# Side-chain replacements in an antibody Fv against a bacterial TfoX N-terminal domain-containing protein

Target: MTMSPNFREYLVDQLEPFGPVTAKRMFGGGGLFRDGTMFALIADDVLYLKADEQNQADFEDRGMGPFFYEKKDRKEPVKMSYWEVPPNVLEDPGELCQWAVRAWEAARRSGTGKKNKKKAGAAPGGAQ

Starting Fv: VH: QITLKESGPTLVKPTQTLTLTCTFSGFSVDDENVILSWIRQPPGKALEWLASILGLEIEFYNPSLKSRLTVTKDTSKNQVVLTMTNMDPVDTATYYCARFDELGFSYWGQGTLVTVSS VL: DIQMTQSPSSLSTSVGDRVTITCRASQDIDDDLAWYQQKPGKAPKLLIYDATNLLSGVASRFSGSGSGTDFTFTISSLQPEDVATYFCQQTGGEPFTFGQGTKLEIK

The site on this TfoX N-terminal domain-containing protein centred on a strand carrying K24 and R25 and the following loop, with its hydrophobic M26 and F27. The heavy chain also reached target M38, K50, the loop around Y69 to K72 and the helix around S110. Numbering is sequential along each chain and follows no antibody scheme.

All structures and outcomes here were computed, with no laboratory measurement behind them. Each variant was ranked against the best design so far, called the reference, which was initially the starting Fv.

## CDR-H1, CDR-H3 and the basic strand

Trial 1, heavy-chain N33->S in CDR-H1, left predicted binding about the same. Asparagine had hydrogen-bonded to target Y82 and the backbone of A107. The shorter serine rested against target M38 instead, while heavy-chain D31 gained hydrogen bonds to target S110 and G111. Gains and losses may have cancelled, and the replacement was not kept.

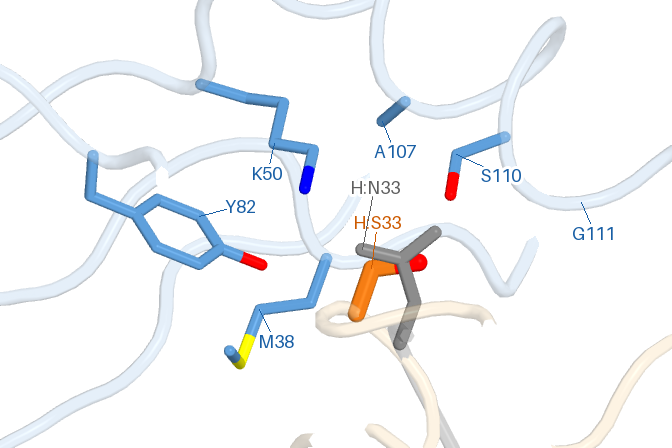
Heavy-chain N33->S, with the old side chain gray, the new one orange and target residues, including M38, Y82 and A107, blue. Only one of the repeated predictions is pictured each time, with dashes for its possible hydrogen bonds; the text counts only contacts that most of the models share.

In trial 2, heavy-chain D101->E in CDR-H3 gave a poorer predicted binder. Aspartate had only grazed target K24 and F33, and glutamate found no lasting partner. Farther away, heavy-chain Y61, K66 and L69 lost their hold on target K72, so the longer side chain may have acted indirectly.

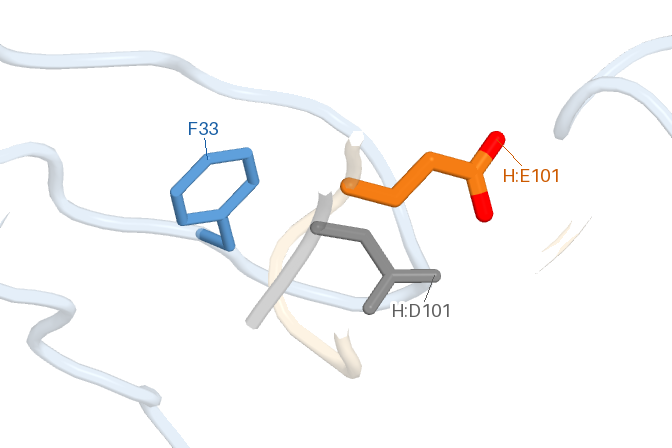
Heavy-chain D101->E beside target F33.

Trial 3, heavy-chain D101->E + light-chain D32->E, was disfavored by the calculation. In CDR-L1, the new glutamate preserved the salt bridges to target R8 and R25. Heavy-chain E101 merely brushed target K24, and heavy-chain L103 lost its backbone hydrogen bond with that lysine. Trial 2 makes the heavy-chain replacement a plausible cause, but the light-chain one was never tested alone.

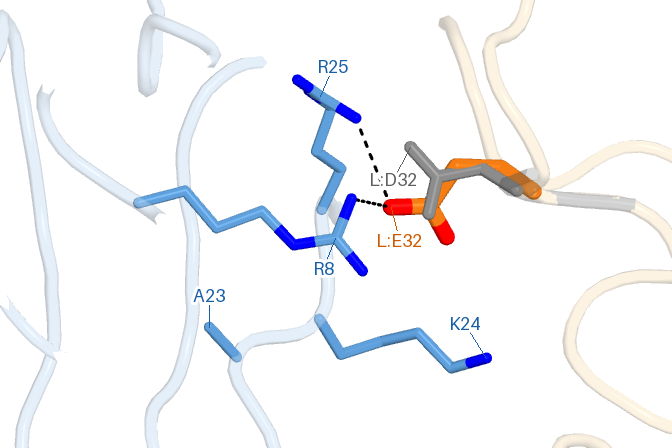
Light-chain D32->E with target R8, K24 and R25.

With heavy-chain E102->L in trial 4, the modelled interaction got weaker. Leucine kept this CDR-H3 position's backbone hydrogen bond with target K24 and its contact with F33, but no longer reached T22. Heavy-chain F100 also came away from target K24. A branched hydrocarbon may fit along this strand less well than a longer side chain with a polar tip.

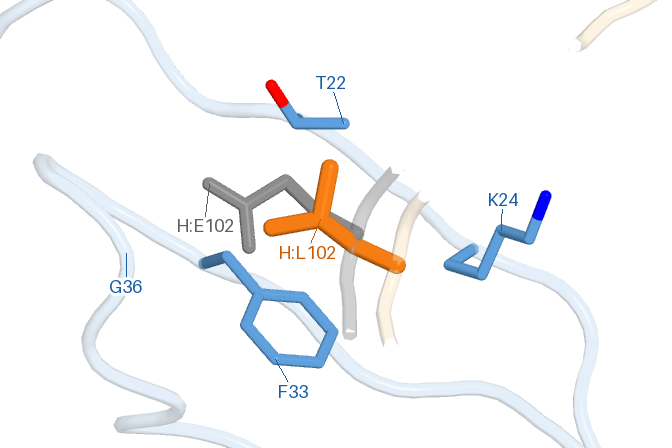
Heavy-chain E102->L among target T22, K24, F33 and G36.

## CDR-H2 and the Y69 loop

Trial 5 combined heavy-chain I35->F + I58->R and was predicted to impair binding. In CDR-H1, phenylalanine lay against target M26 and F27 as isoleucine had. In CDR-H2, arginine stayed on target Y69, added a backbone hydrogen bond there and traded M80 for F67. A long, charged residue may suit that hydrophobic surface poorly, although either replacement could have been responsible.

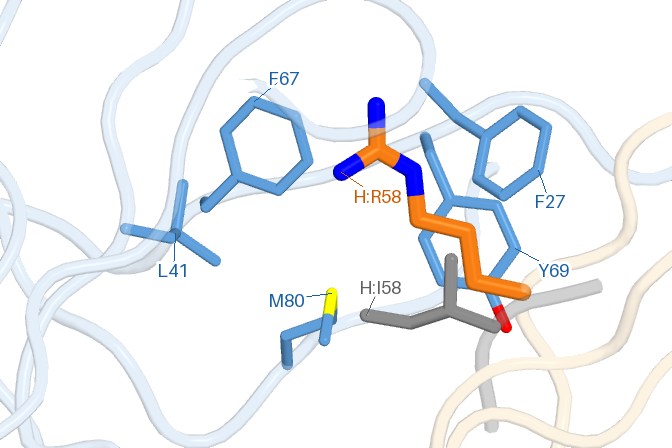
Heavy-chain I58->R near target F67, Y69 and M80.

Heavy-chain E59->Y, in trial 6, produced a poorer predicted binder. The backbone hydrogen bond with target Y69 survived, but the salt bridge to K71 became a simple packing contact. No other contact changed, which suggests that an aromatic ring could not make up for the lost charge pair.

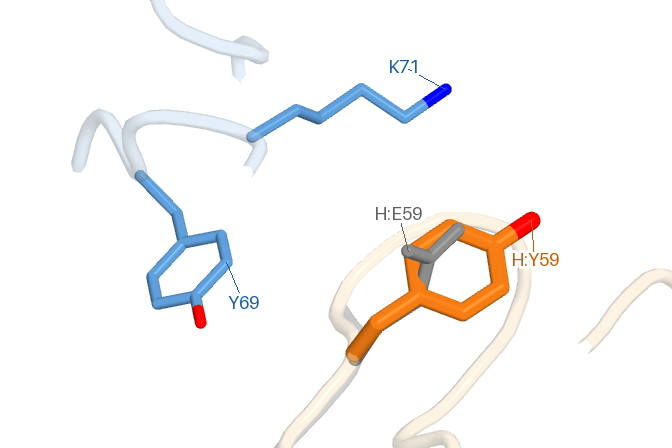
Heavy-chain E59->Y with target Y69 and K71.

## Both chains around K24 and R25

The calculation disfavored trial 7, heavy-chain E102->L + light-chain D50->T. Leucine touched target T22, K24 and F33 but lacked the backbone hydrogen bond with K24. In CDR-L2, neutral threonine could not maintain aspartate's salt bridge to the same lysine, and the Fv shifted on the target. Losing polar partners for K24 probably mattered, though the leucine alone had already been disfavored.

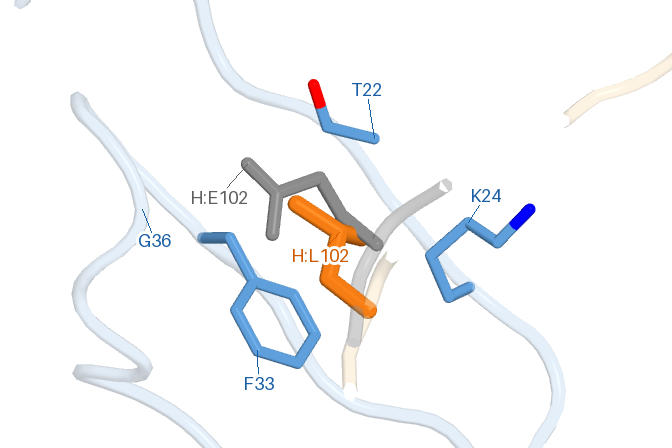
Heavy-chain E102->L from trial 7, with target T22, K24 and F33.

Trial 8, light-chain T91->N in CDR-L3, was predicted to improve binding. Threonine had only skimmed target K24, R25 and M26, whereas asparagine hydrogen-bonded to the backbone of R25. Its amide extends farther than a threonine hydroxyl, which plausibly closed the gap. Although heavy-chain E32 lost a hydrogen bond to target S81, this variant became the reference.

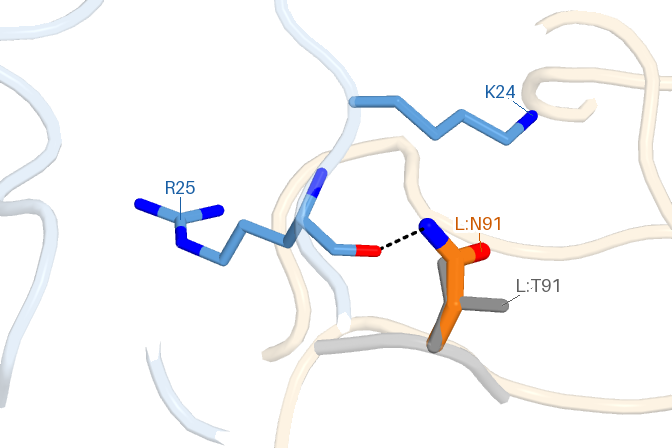
Light-chain T91->N next to target K24 and R25.

## CDR-H2 and CDR-H1 along the target's methionines

In trial 9, heavy-chain I58->A gave a better predicted binder and was carried forward. Alanine retained isoleucine's contacts with target Y69 and M80, and heavy-chain E32 regained its hydrogen bond to target S81. A smaller side chain may have let CDR-H2 settle more comfortably, a reading consistent with the arginine variant in trial 5.

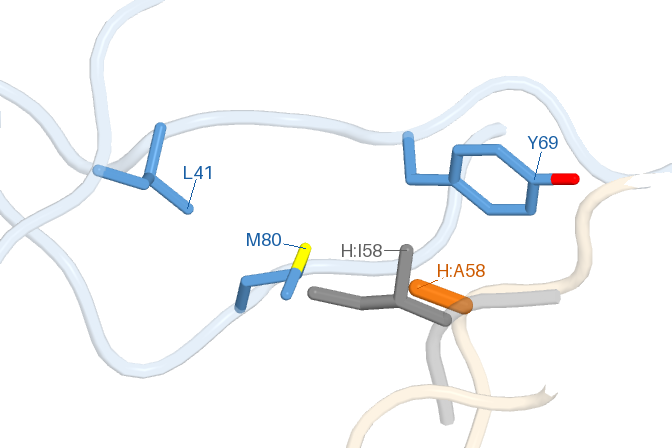
Heavy-chain I58->A with target L41, Y69 and M80.

Trial 10, heavy-chain E57->Y, made little difference to the modelled interaction and was set aside. Both side chains leaned on target V78. This CDR-H2 contact apparently depended little on whether the residue was acidic or aromatic.

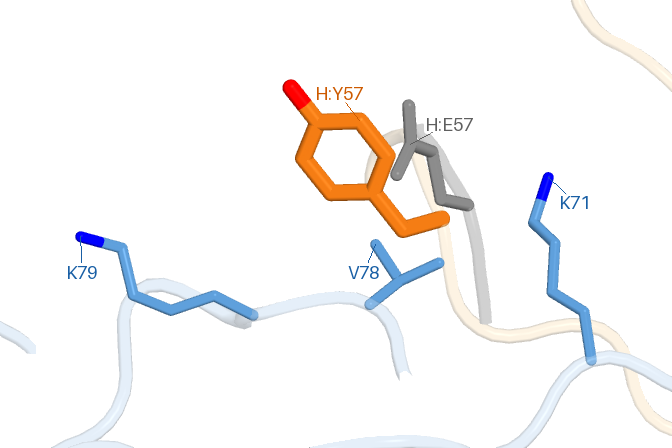
Heavy-chain E57->Y near target K71, V78 and K79.

Heavy-chain I35->L + light-chain E94->D came out about level with the reference in trial 11, and neither was kept. Leucine held on to target F27 but lost M26, while the shortened CDR-L3 acid still touched F27. Heavy-chain N33 gained a hydrogen bond to target K50, perhaps offsetting the lost packing.

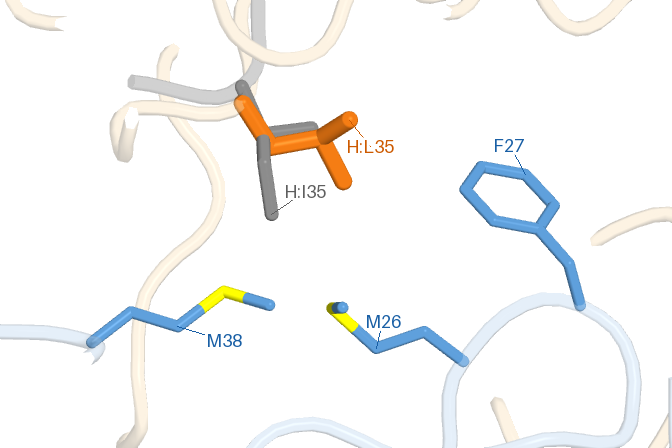
Heavy-chain I35->L beside target M26, F27 and M38.

Trial 12, heavy-chain V29->A + N33->S in CDR-H1, was favored by the calculation, and both replacements entered the reference. Neither valine nor alanine made a persistent target contact. Serine gave up asparagine's hydrogen bonds to target Y82 and A107 and settled against T37 and M38. Heavy-chain E32 gained a backbone hydrogen bond with target S110, but had also done so in trials 10 and 11 without benefit.

The contacts therefore did not clearly explain this result. Serine alone had been neutral in the starting Fv, so the gain could have come from the alanine, the pairing or the changed background.

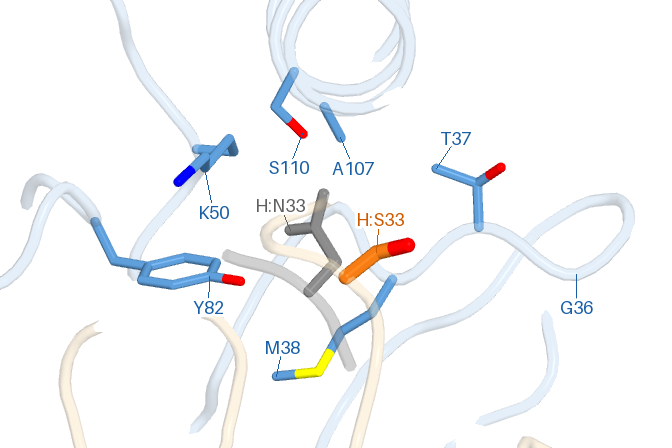
Heavy-chain N33->S from trial 12, with target T37, M38, Y82 and A107.

## CDR-H2 and CDR-H3 at K71, M38 and K24

Predicted binding hardly moved in trial 13, heavy-chain E59->Q + light-chain E94->D, so the reference stood. The light-chain residue's contact switched from target G28 to F27. Glutamine touched target K71 without a salt bridge, but heavy-chain E57 took over that pairing. No such substitute had appeared in trial 6, which may explain the different outcomes.

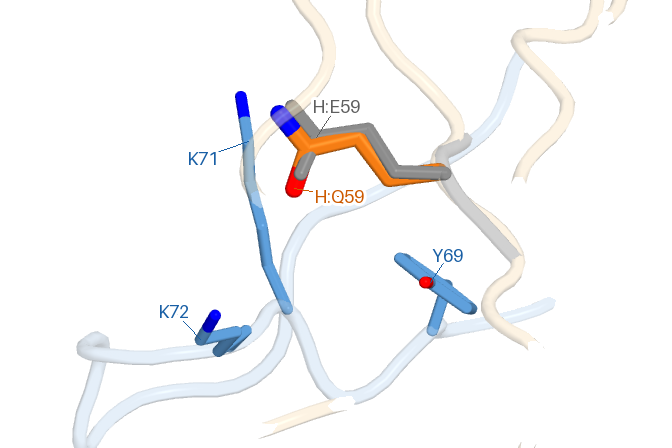
Heavy-chain E59->Q with target Y69, K71 and K72.

Trial 14, heavy-chain E102->Q, yielded a comparable predicted binder and was not adopted. Glutamine lost a hydrogen bond that the reference made to the backbone of target G36, but preserved the contacts with T22, K24 and F33. Set beside the leucine variants, this suggests that shape and polarity mattered more here than charge.

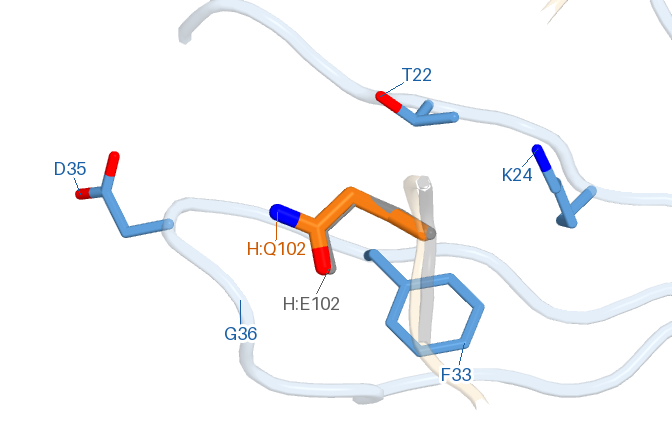
Heavy-chain E102->Q among target T22, K24, F33 and G36.

With heavy-chain L54->H in trial 15, the modelled interaction got far weaker. Leucine had rested against target M38, and histidine touched both M38 and M80. Meanwhile, heavy-chain E32 lost its packing against target K50 and S110, and heavy-chain E102 its hydrogen bond to target G36. A polar ring between methionines may have been a poor match that also disturbed the neighbouring loops.

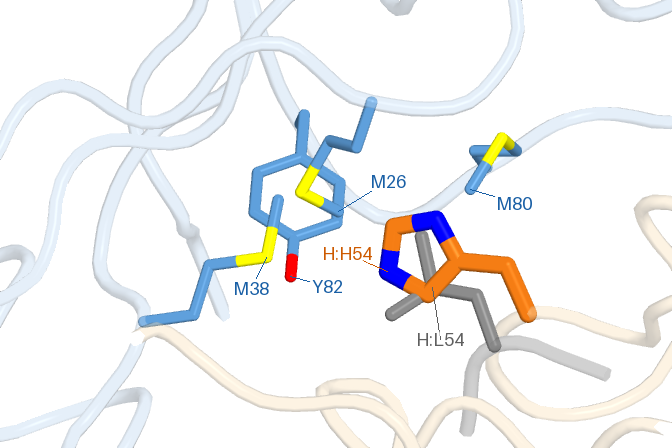
Heavy-chain L54->H with target M26, M38, M80 and Y82.

Trial 16, heavy-chain L103->F, was essentially neutral in the calculation and left the reference unchanged. Both residues made the same backbone hydrogen bond with target K24. Because the contact ran through the main chain, the larger side chain probably had little to add.

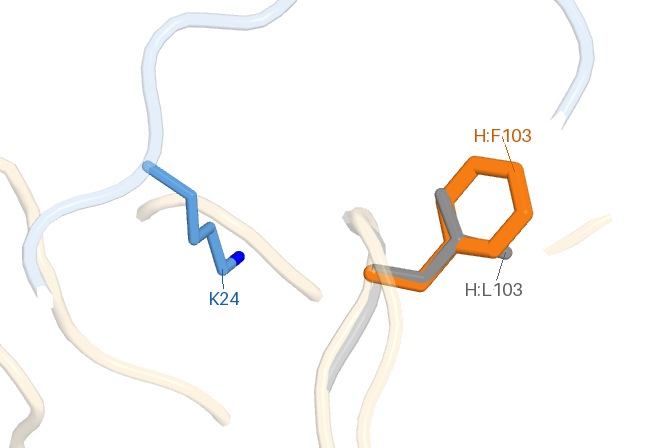
Heavy-chain L103->F beside target K24.

## The interface as a whole

The highest-ranked variant was that of trial 12, carrying heavy-chain V29->A + N33->S + I58->A and light-chain T91->N. It was a far better predicted binder than the starting Fv, and its interface was modelled with confidence.

Final Fv: VH: QITLKESGPTLVKPTQTLTLTCTFSGFSADDESVILSWIRQPPGKALEWLASILGLEAEFYNPSLKSRLTVTKDTSKNQVVLTMTNMDPVDTATYYCARFDELGFSYWGQGTLVTVSS VL: DIQMTQSPSSLSTSVGDRVTITCRASQDIDDDLAWYQQKPGKAPKLLIYDATNLLSGVASRFSGSGSGTDFTFTISSLQPEDVATYFCQQNGGEPFTFGQGTKLEIK

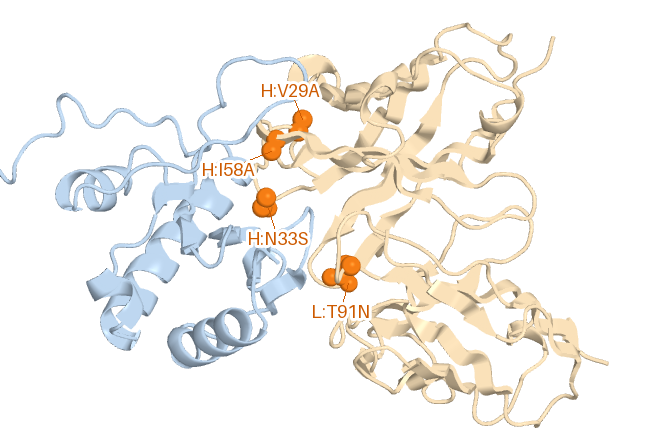
The final complex, with the target pale blue, the Fv pale orange and the side chains that differ from the start as orange spheres.

The predictions favored a hydrophobic centre bordered by acidic and polar partners for the target's basic residues. Heavy-chain I35, W49, F60 and F100 and light-chain F96 covered the patch formed by target M26 and F27. Light-chain D30, D32 and D50 paired with the cluster of target R8, K24 and R25, and heavy-chain E32 with target K50, while the heavy-chain framework held target K72. Most of these positions were never varied alone, so their importance is inferred from contacts.

Among the tested positions, the calculation favored asparagine at light-chain 91 to reach the backbone of target R25. On the heavy chain, it favored a small residue at 58, leucine at 54, glutamate or glutamine at 102, an acid within reach of target K71, and alanine at 29 together with serine at 33. Heavy-chain 57 and 103 tolerated aromatic residues without gain.

The predictions argued most strongly against histidine at heavy-chain 54. They also disfavored lengthening heavy-chain D101, placing leucine at heavy-chain 102, and variants that left target K71 or K24 without a salt bridge.